Scientist: A phenylalanine stands out among the lysines and arginines on the N-terminal helix of our target, an acyltransferase from Gammaproteobacteria.

The target sequence is: MFKYLNLKKKQLRRQFYEKRVRRKAAYIKGRIWCNKKVKVSENTYLGDNVCFDGAQLGGEGKITIGDNFHAATGLTIVSSWHDYEGKKLPFDEGWISKDVTIGDNVWIGEDVLILGGAEIGDGAVIQARSVVTGKIPALAIAGGHPARVFSYRDEEHYKKLADAKEWHSYSWNNYMT

The starting minibinder is: MKFDDYSEEEQLELLKILRDLLYGGDEDGDKSGYDDPDDLSDLQEFIAEFNDEVMSFISEALQ

Predicted complex (target, then binder):
């Protein structure tokens, strides 16, 4: 049956993607889940319960992602770019790198781009198709290009769930939707 | 039969078959159109860790 073989293919694909990420990342605290192809840099540090629905994390900047993280499809992190303030146009042989720091319990929408220098606080939600260039405070809900805060999570609701450790969970035994 | 029991030529063919099976065009696959130069070596390390699961998948997929 095509359905059984397709499920087996998806399971092997996820195992393969996870293995590649674990081999390349500088550090992984715990569990990761890779539903689609994920590329990370050698300067990538991941927490526990980190889920990617496909992503490209690149550049020489330090990329740090906390616990209980979920990114929808199409996440791109660009932590390095050509030095456009050097001695040639449009840029010279130099590179500029800036770190990206993402906290715990963050949800990243579809097709988000995160640039070096970005700092995303705990519990933040980033709207689909946003470009994050700077600081997004904890619990903020932000979107746009550049991403700007337009709302906040309810602090009491967030604290109640965090204190009770009500994390979204993933497993190889769950249905593949 | 374990992957390591095959000749080097057979192993390379199995890795290419596995690559095509895992990367085959579906919505969850890799559609970049660019070959990663580490794909085959990474797949070889992968099959070394998950030999029975991977070899069974290849066998079933080729039926």
């Amino acid at each position: 049956m095509f359905k059984y073989l397709n499920l087996k293919k998806k399971q092997l694909r996820r195992q393969f993607y996870e293995k590649r990420v674990r081999r390349k990342a500088a550090y992984i605290k715990g569990r990761i889940w890779c539903n689609k192809k994920v590329k990370v840099s050698e300067n990538t540090y991941l927490g526990d319960n980190v889920c990617f629905d496909g992503a490209q994390l690149g550049g020489e900047g330090k990329i740090t992602i906390g616990d209980n993280f979920h990114a929808a499809t199409g996440l791109t992190i660009v932590s390095s770019w050509h030095d456009y303030e050097g001695k040639k146009l449009p840029f010279d042989e130099g590179w500029i790198s800036k770190d990206v720091t993402i906290g715990d319990n963050v949800w990243i929408g579809e097709d988000v781009l995160i640039l070096g220098g970005a700092e995303i606080g705990d519990g933040a939600v980033i709207q689909a198709r946003s470009v994050v260039t700077g600081k997004i405070p904890a619990l903020a809900i932000a979107g746009g290009h550049p991403a700007r805060v337009f709302s906040y999570r309810d602090e009491e609701h967030y604290k109640k769930l965090a204190d009770a450790k009500e994390w979204h969970s993933y497993s190889w035994n769950n249905y593949m939707t | 039969m374990k992957f390591d029991d095959y000749s080097e030529e057979e192993q390379l063919e199995l890795l290419k078959i596995l690559r095509d099976l895992l990367y085959g065009g579906d919505e969850d696959g890799d559609k970049s159109g660019y070959d990663d130069p580490d794909d085959l070596s990474d797949l070889q390390e992968f099959i070394a860790e998950f030999n029975d699961e991977v070899m069974s998948f290849i066998s079933e997929a080729l039926q």

How do they meet?

Colleague: That phenylalanine is target F16, and binder Y23, D42, L43 and F46 gather around it. Binder F57 lies against target L5, K8, K9 and L12, while acidic binder residues pair with the surrounding positive charges. All structures and binding outcomes here are computational estimates, and none has been measured. Each round is compared with the template, the best design so far.

Scientist: What does F46R do in the binder's third helix?

Colleague: It is predicted to destabilize the complex greatly. F46 rests against target L12, Q15, F16 and K19, whereas the arginine variant has no reliable placement. A positive charge probably suits this greasy patch with basic edges poorly.

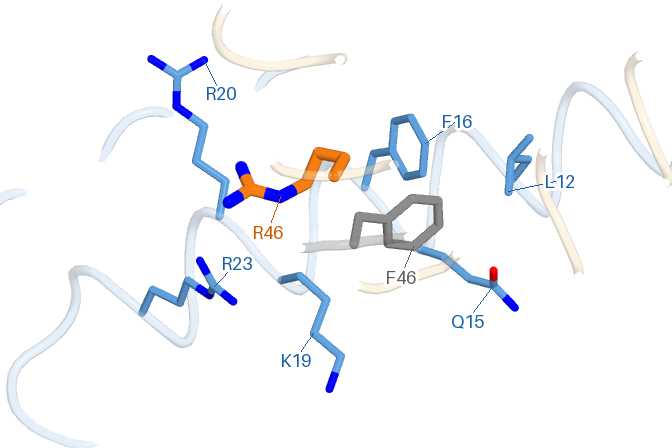
F46R is shown with target L12, Q15, F16 and K19, with the old side chain gray, the new one orange and target residues blue. The close-ups each come from a single predicted structure, whose polar contacts are dashed; only those that persist from model to model count as bonds in the text.

Scientist: And G24Y, in the first helix?

Colleague: It comes out behind in the prediction. G24 has no consistent target contact, and the variant cannot be placed with confidence. Tyrosine may be too bulky here, but the contacts don't settle the cause.

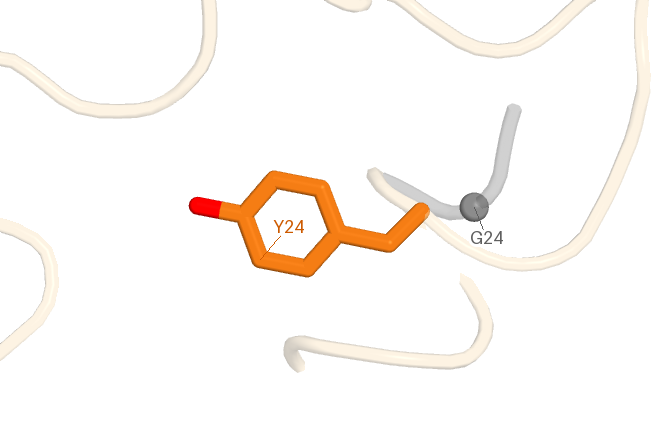
G24Y is shown with no target residue near enough to draw.

Scientist: What about D28E, in the following loop?

Colleague: Predicted binding is about the same, so D28 stays. Glutamate keeps the salt bridge to target K10 and gives up contact with target K36, suggesting that either length of acid serves.

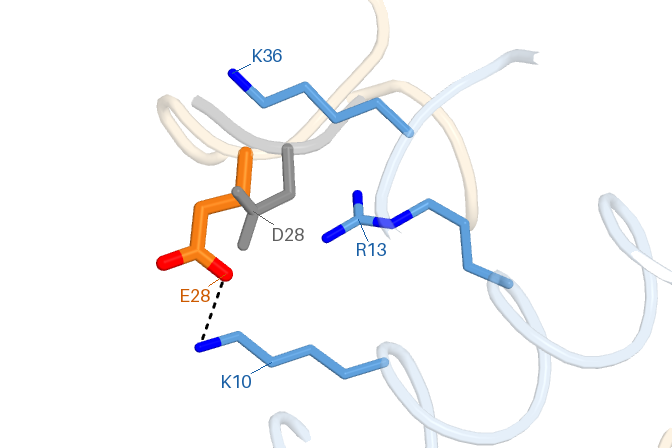
D28E appears beside target K10, R13 and K36.

Scientist: How does another loop substitution, D36Q, fare?

Colleague: It is predicted to bind far more weakly. D36 lies against target R20 and forms a salt bridge with it, while the variant has no dependable binding geometry. Glutamine can hydrogen-bond but lacks the charge that probably matters here.

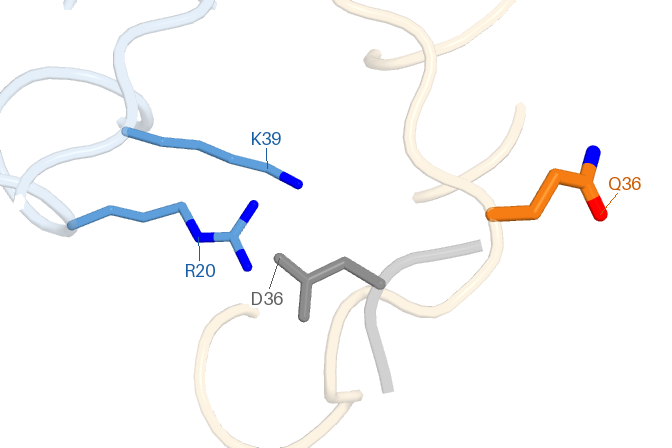
D36Q is laid onto the template's pose near target R20 and K39.

Scientist: And S56A, in the fourth helix?

Colleague: The prediction hardly moves. Serine only grazes target K8 and alanine makes no lasting contact, so the hydroxyl seems dispensable. The starting design remains the template.

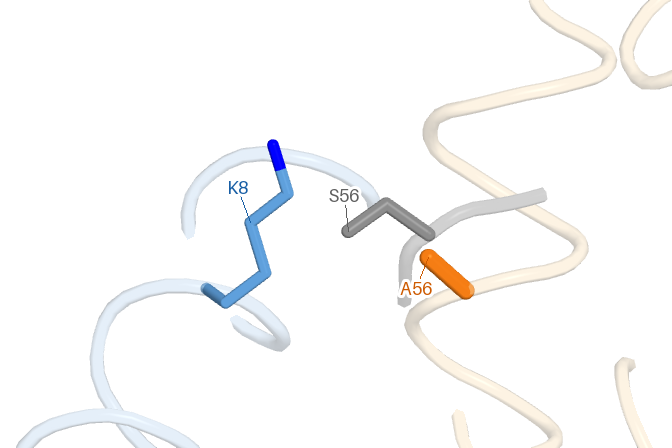
S56A is shown near target K8.

Scientist: What happens with Y23F, in the first helix?

Colleague: It is predicted to stabilize the complex greatly and becomes the template. Tyrosine touches target F16 and hydrogen-bonds to R20, whereas phenylalanine nestles against target R13, F16 and Y17. Losing the hydroxyl probably lets the ring settle among the aromatics and the arginine's hydrocarbon stem. Binder L22 also gains contact with target K9, while binder A61 leaves target L5.

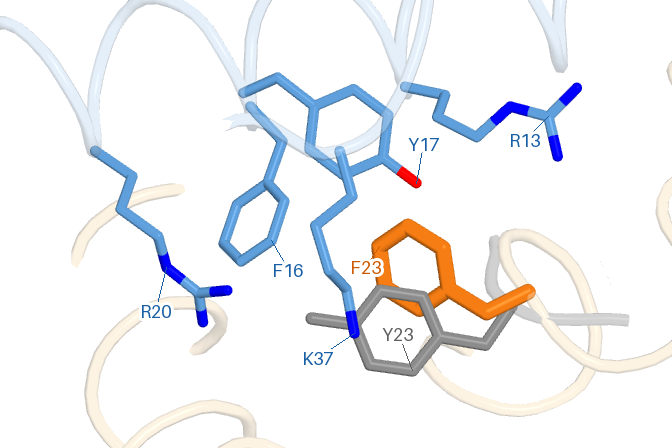
Y23F is shown among target R13, F16, Y17 and R20.

Scientist: And nearby L21F?

Colleague: That comes out far behind in the prediction, so L21 stays. Both side chains merely brush target K9, which leaves the loss unexplained. The ring might disturb the binder's own packing.

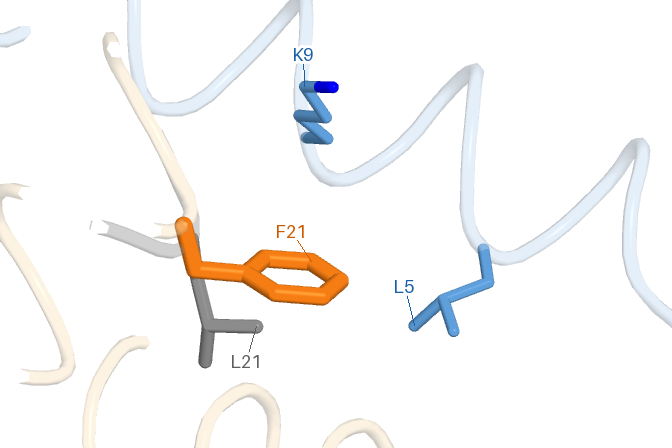
L21F appears with target L5 and K9.

Scientist: What about D36P/D39N, in the loop and third helix?

Colleague: The pair is predicted to destabilize the complex severely. In the template both aspartates form salt bridges with target R20, and binder D36 also pairs with target K39. Neither replacement holds a target contact. Lost charge is a plausible cause, as is proline's rigid backbone, but the substitutions' effects can't be separated.

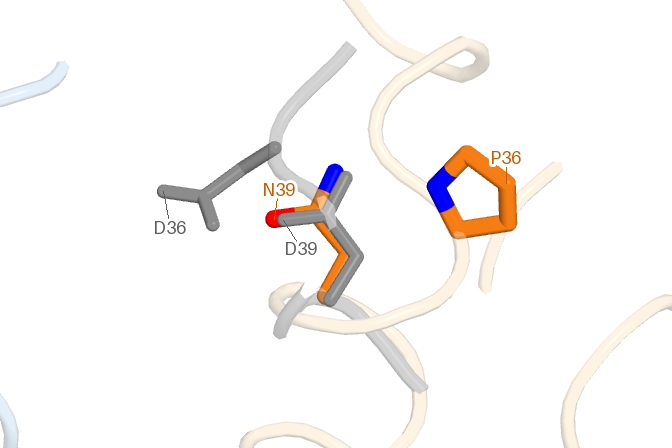
D36P/D39N is shown with the old binder laid onto the new pose and no target residue close enough to draw.

Scientist: How does E60I do in the fourth helix?

Colleague: It comes out level in the prediction and isn't kept. Glutamate now only skims target Y4 and L5, while isoleucine sits against L5, and binder E53 gains a salt bridge to target K8. The added contacts bring no evident advantage.

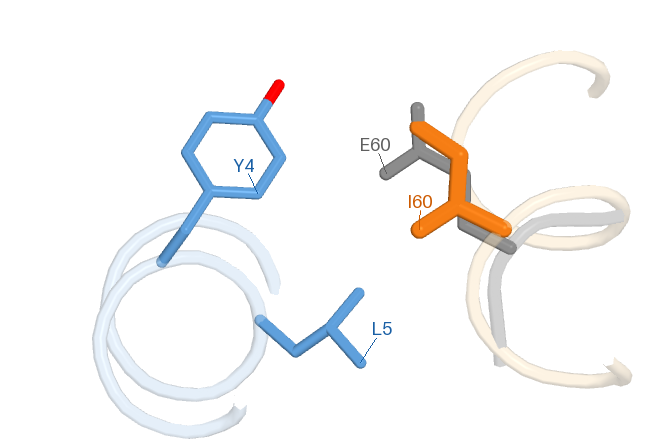
E60I is shown beside target Y4 and L5.

Scientist: And Y34F, in the second helix?

Colleague: Predicted binding is essentially unchanged, so Y34 stays. Tyrosine lightly touches target K37, and phenylalanine grazes target F16, R20 and K37. Binder D36 and D39 lose their salt bridges to target R20, but binder D35 and the G33 backbone engage it instead, which may compensate.

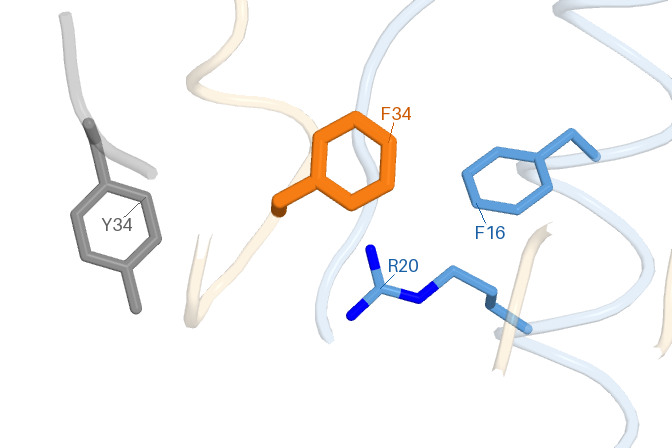
Y34F is shown near target F16 and R20, with the old binder laid onto the new pose.

Scientist: What does D39V/E60L do, across the third and fourth helices?

Colleague: This variant is predicted to bind more tightly, and both substitutions enter the template. Binder position 39 trades its salt bridge with target R20 for nonpolar contact with F16. Position 60 goes from a glancing touch to lying against target M1, Y4 and L5. Both plausibly bury more hydrophobic surface, though this round can't divide the credit.

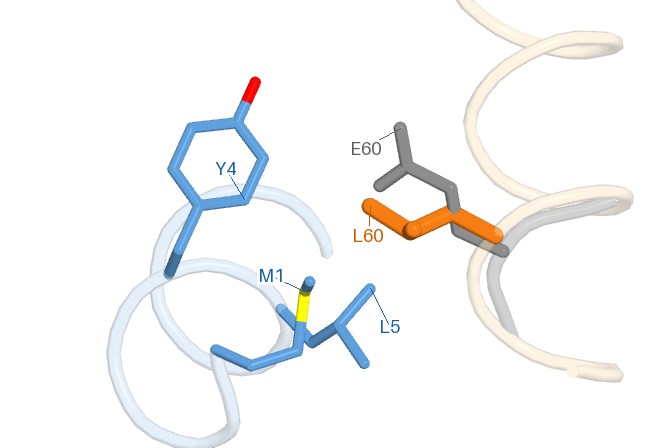
E60L is shown with target M1, Y4 and L5.

Scientist: What if that leucine then changes, with L60I?

Colleague: The prediction is about even, and L60 stays. Isoleucine meets the same target M1, Y4 and L5, so either branching pattern seems to fit. Since E60I alone makes little difference, this indirectly suggests that V39 contributes to the pair's gain.

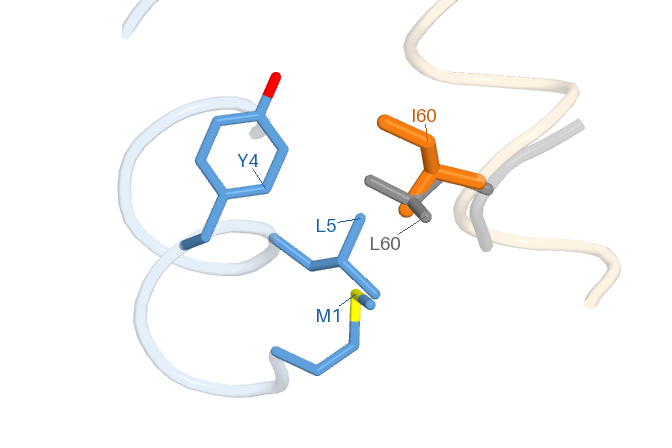
L60I appears against target M1, Y4 and L5.

Scientist: And L43P, in the third helix?

Colleague: It is predicted to bind much more weakly. Leucine presses against target F16, and the proline variant finds no convincing position on the target. Proline lacks both leucine's reach and a backbone amide hydrogen, so it probably disrupts the helix as well as the contact.

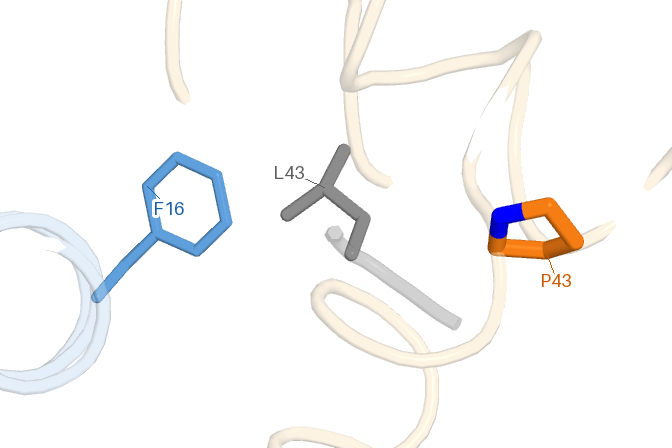
L43P is laid onto the template's pose beside target F16.

Scientist: What about D5E, near the binder's N-terminus?

Colleague: It makes no appreciable difference to the prediction and isn't carried forward. Neither acid in this loop steadily engages the target. A hydrogen bond appears between binder E53 and target Q11, without apparent benefit.

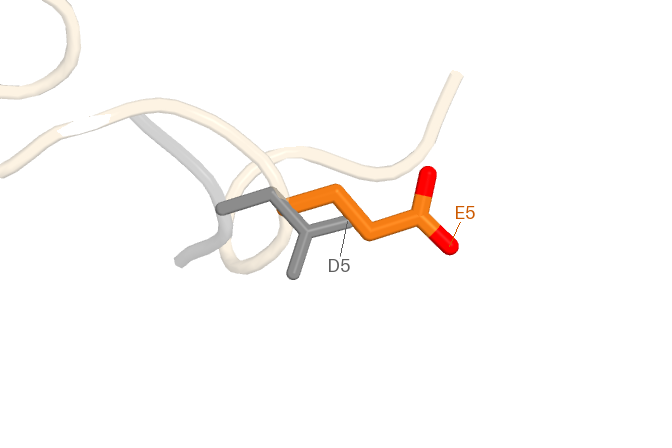
D5E is shown with no target residue within drawing range.

Scientist: How does L21W/D42F fare, in the first and third helices?

Colleague: It is predicted to destabilize the complex sharply. Where leucine only skims target K9, tryptophan lies against K9 and L12, with a backbone hydrogen bond to K9. Binder F42 touches target Q15 and F16 but cannot keep the aspartate's salt bridges to target R20 and R23. The binder shifts, separating its L43 from target F16 and its E45 from target R23. The new contacts apparently don't repay those losses, though either substitution could be responsible.

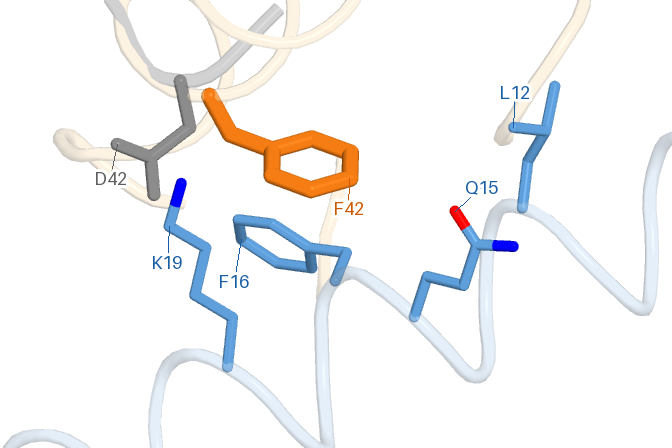
D42F is shown with target L12, Q15, F16 and K19, with the old binder laid onto the new pose.

Scientist: And F46L/E53I, in the third and fourth helices?

Colleague: The pair comes out behind in the prediction. Leucine retains target L12, Q15 and K19 but loses F16. Binder position 53 stays marginal, brushing target K8 and L12 instead of Q15. Losing the contact between aromatic rings would fit the F46R result too, but E53I may share the blame.

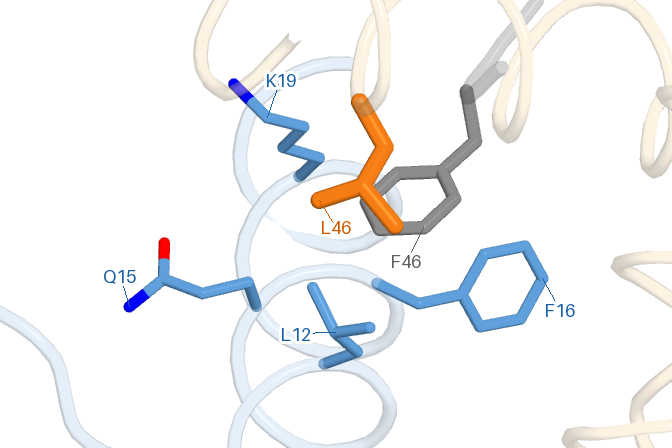
F46L is shown among target L12, Q15, F16 and K19.

Scientist: What does F50N do, in the loop between those helices?

Colleague: Predicted binding holds roughly steady, and the template keeps F50. Either residue scarcely reaches target Q15, so this ring seems to add little to the interface. Binder E45 picks up a salt bridge to target K19 with no clear effect.

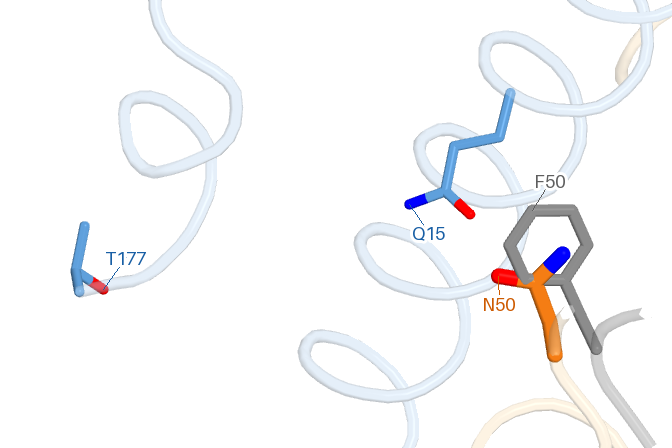
F50N appears with target Q15 and T177.

Scientist: And G33I, in the second helix?

Colleague: It comes out ahead in the prediction and joins the template. Glycine has no regular target contact, while isoleucine just reaches target F16 and R20. Binder S32 also switches from resting against target K37 to hydrogen-bonding with it. Such light contacts explain the gain only partly, and replacing flexible glycine may also steady the helix.

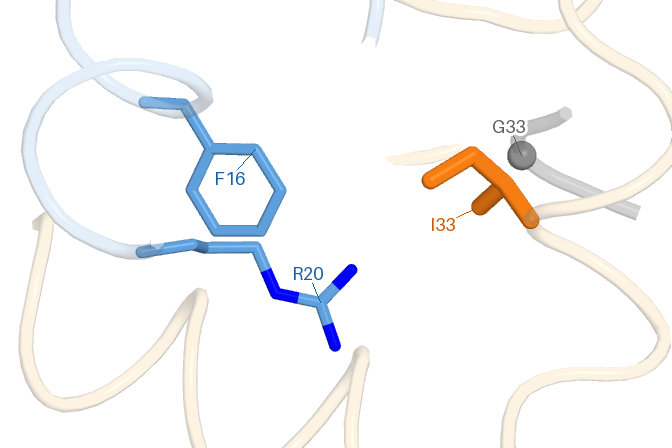
G33I is shown near target F16 and R20.

Scientist: Which design is best overall?

Colleague: The one carrying Y23F/G33I/D39V/E60L. It is predicted to bind far more tightly than the start, with a confidently modelled interface.

Its sequence is: MKFDDYSEEEQLELLKILRDLLFGGDEDGDKSIYDDPDVLSDLQEFIAEFNDEVMSFISLALQ

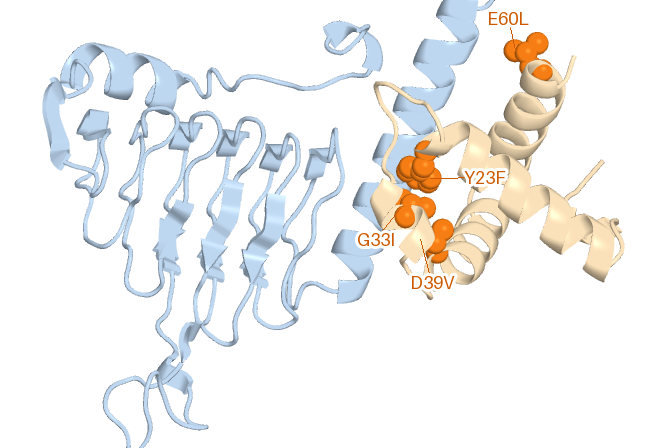
The whole final complex is shown with the target pale blue, the binder pale orange and the Y23F/G33I/D39V/E60L side chains as orange spheres.

Scientist: So what does this target want from a binder?

Colleague: The predictions favor a nonpolar strip along the target helix. Binder F23, L43 and F46 surround target F16, with phenylalanine preferred over tyrosine at 23. Binder F57 covers target L5 and L12, although no round varies it, and leucine or isoleucine at 60 meets target M1, Y4 and L5. Isoleucine is favored over glycine at 33, and valine at 39 does well alongside a nonpolar residue at 60.

Around that strip, they favor acids facing the target's positive charges. Binder D28 pairs with target K9 and R13, binder D36 and D42 with target R20, binder D42 and E45 with target R23, and binder E49 and E53 with target K19 and K8, respectively. Among these, the evidence for needing the charge is most direct at D36.

They disfavor arginine at 46, proline at 43, glutamine at 36, and aromatic bulk at 21 or 24. Phenylalanine at 42 and leucine at 46 are also suspect, though each appears only in a pair. Extra contacts alone don't ensure a predicted gain, especially when they come at the cost of the packing around target F16 or the salt bridges to target R20.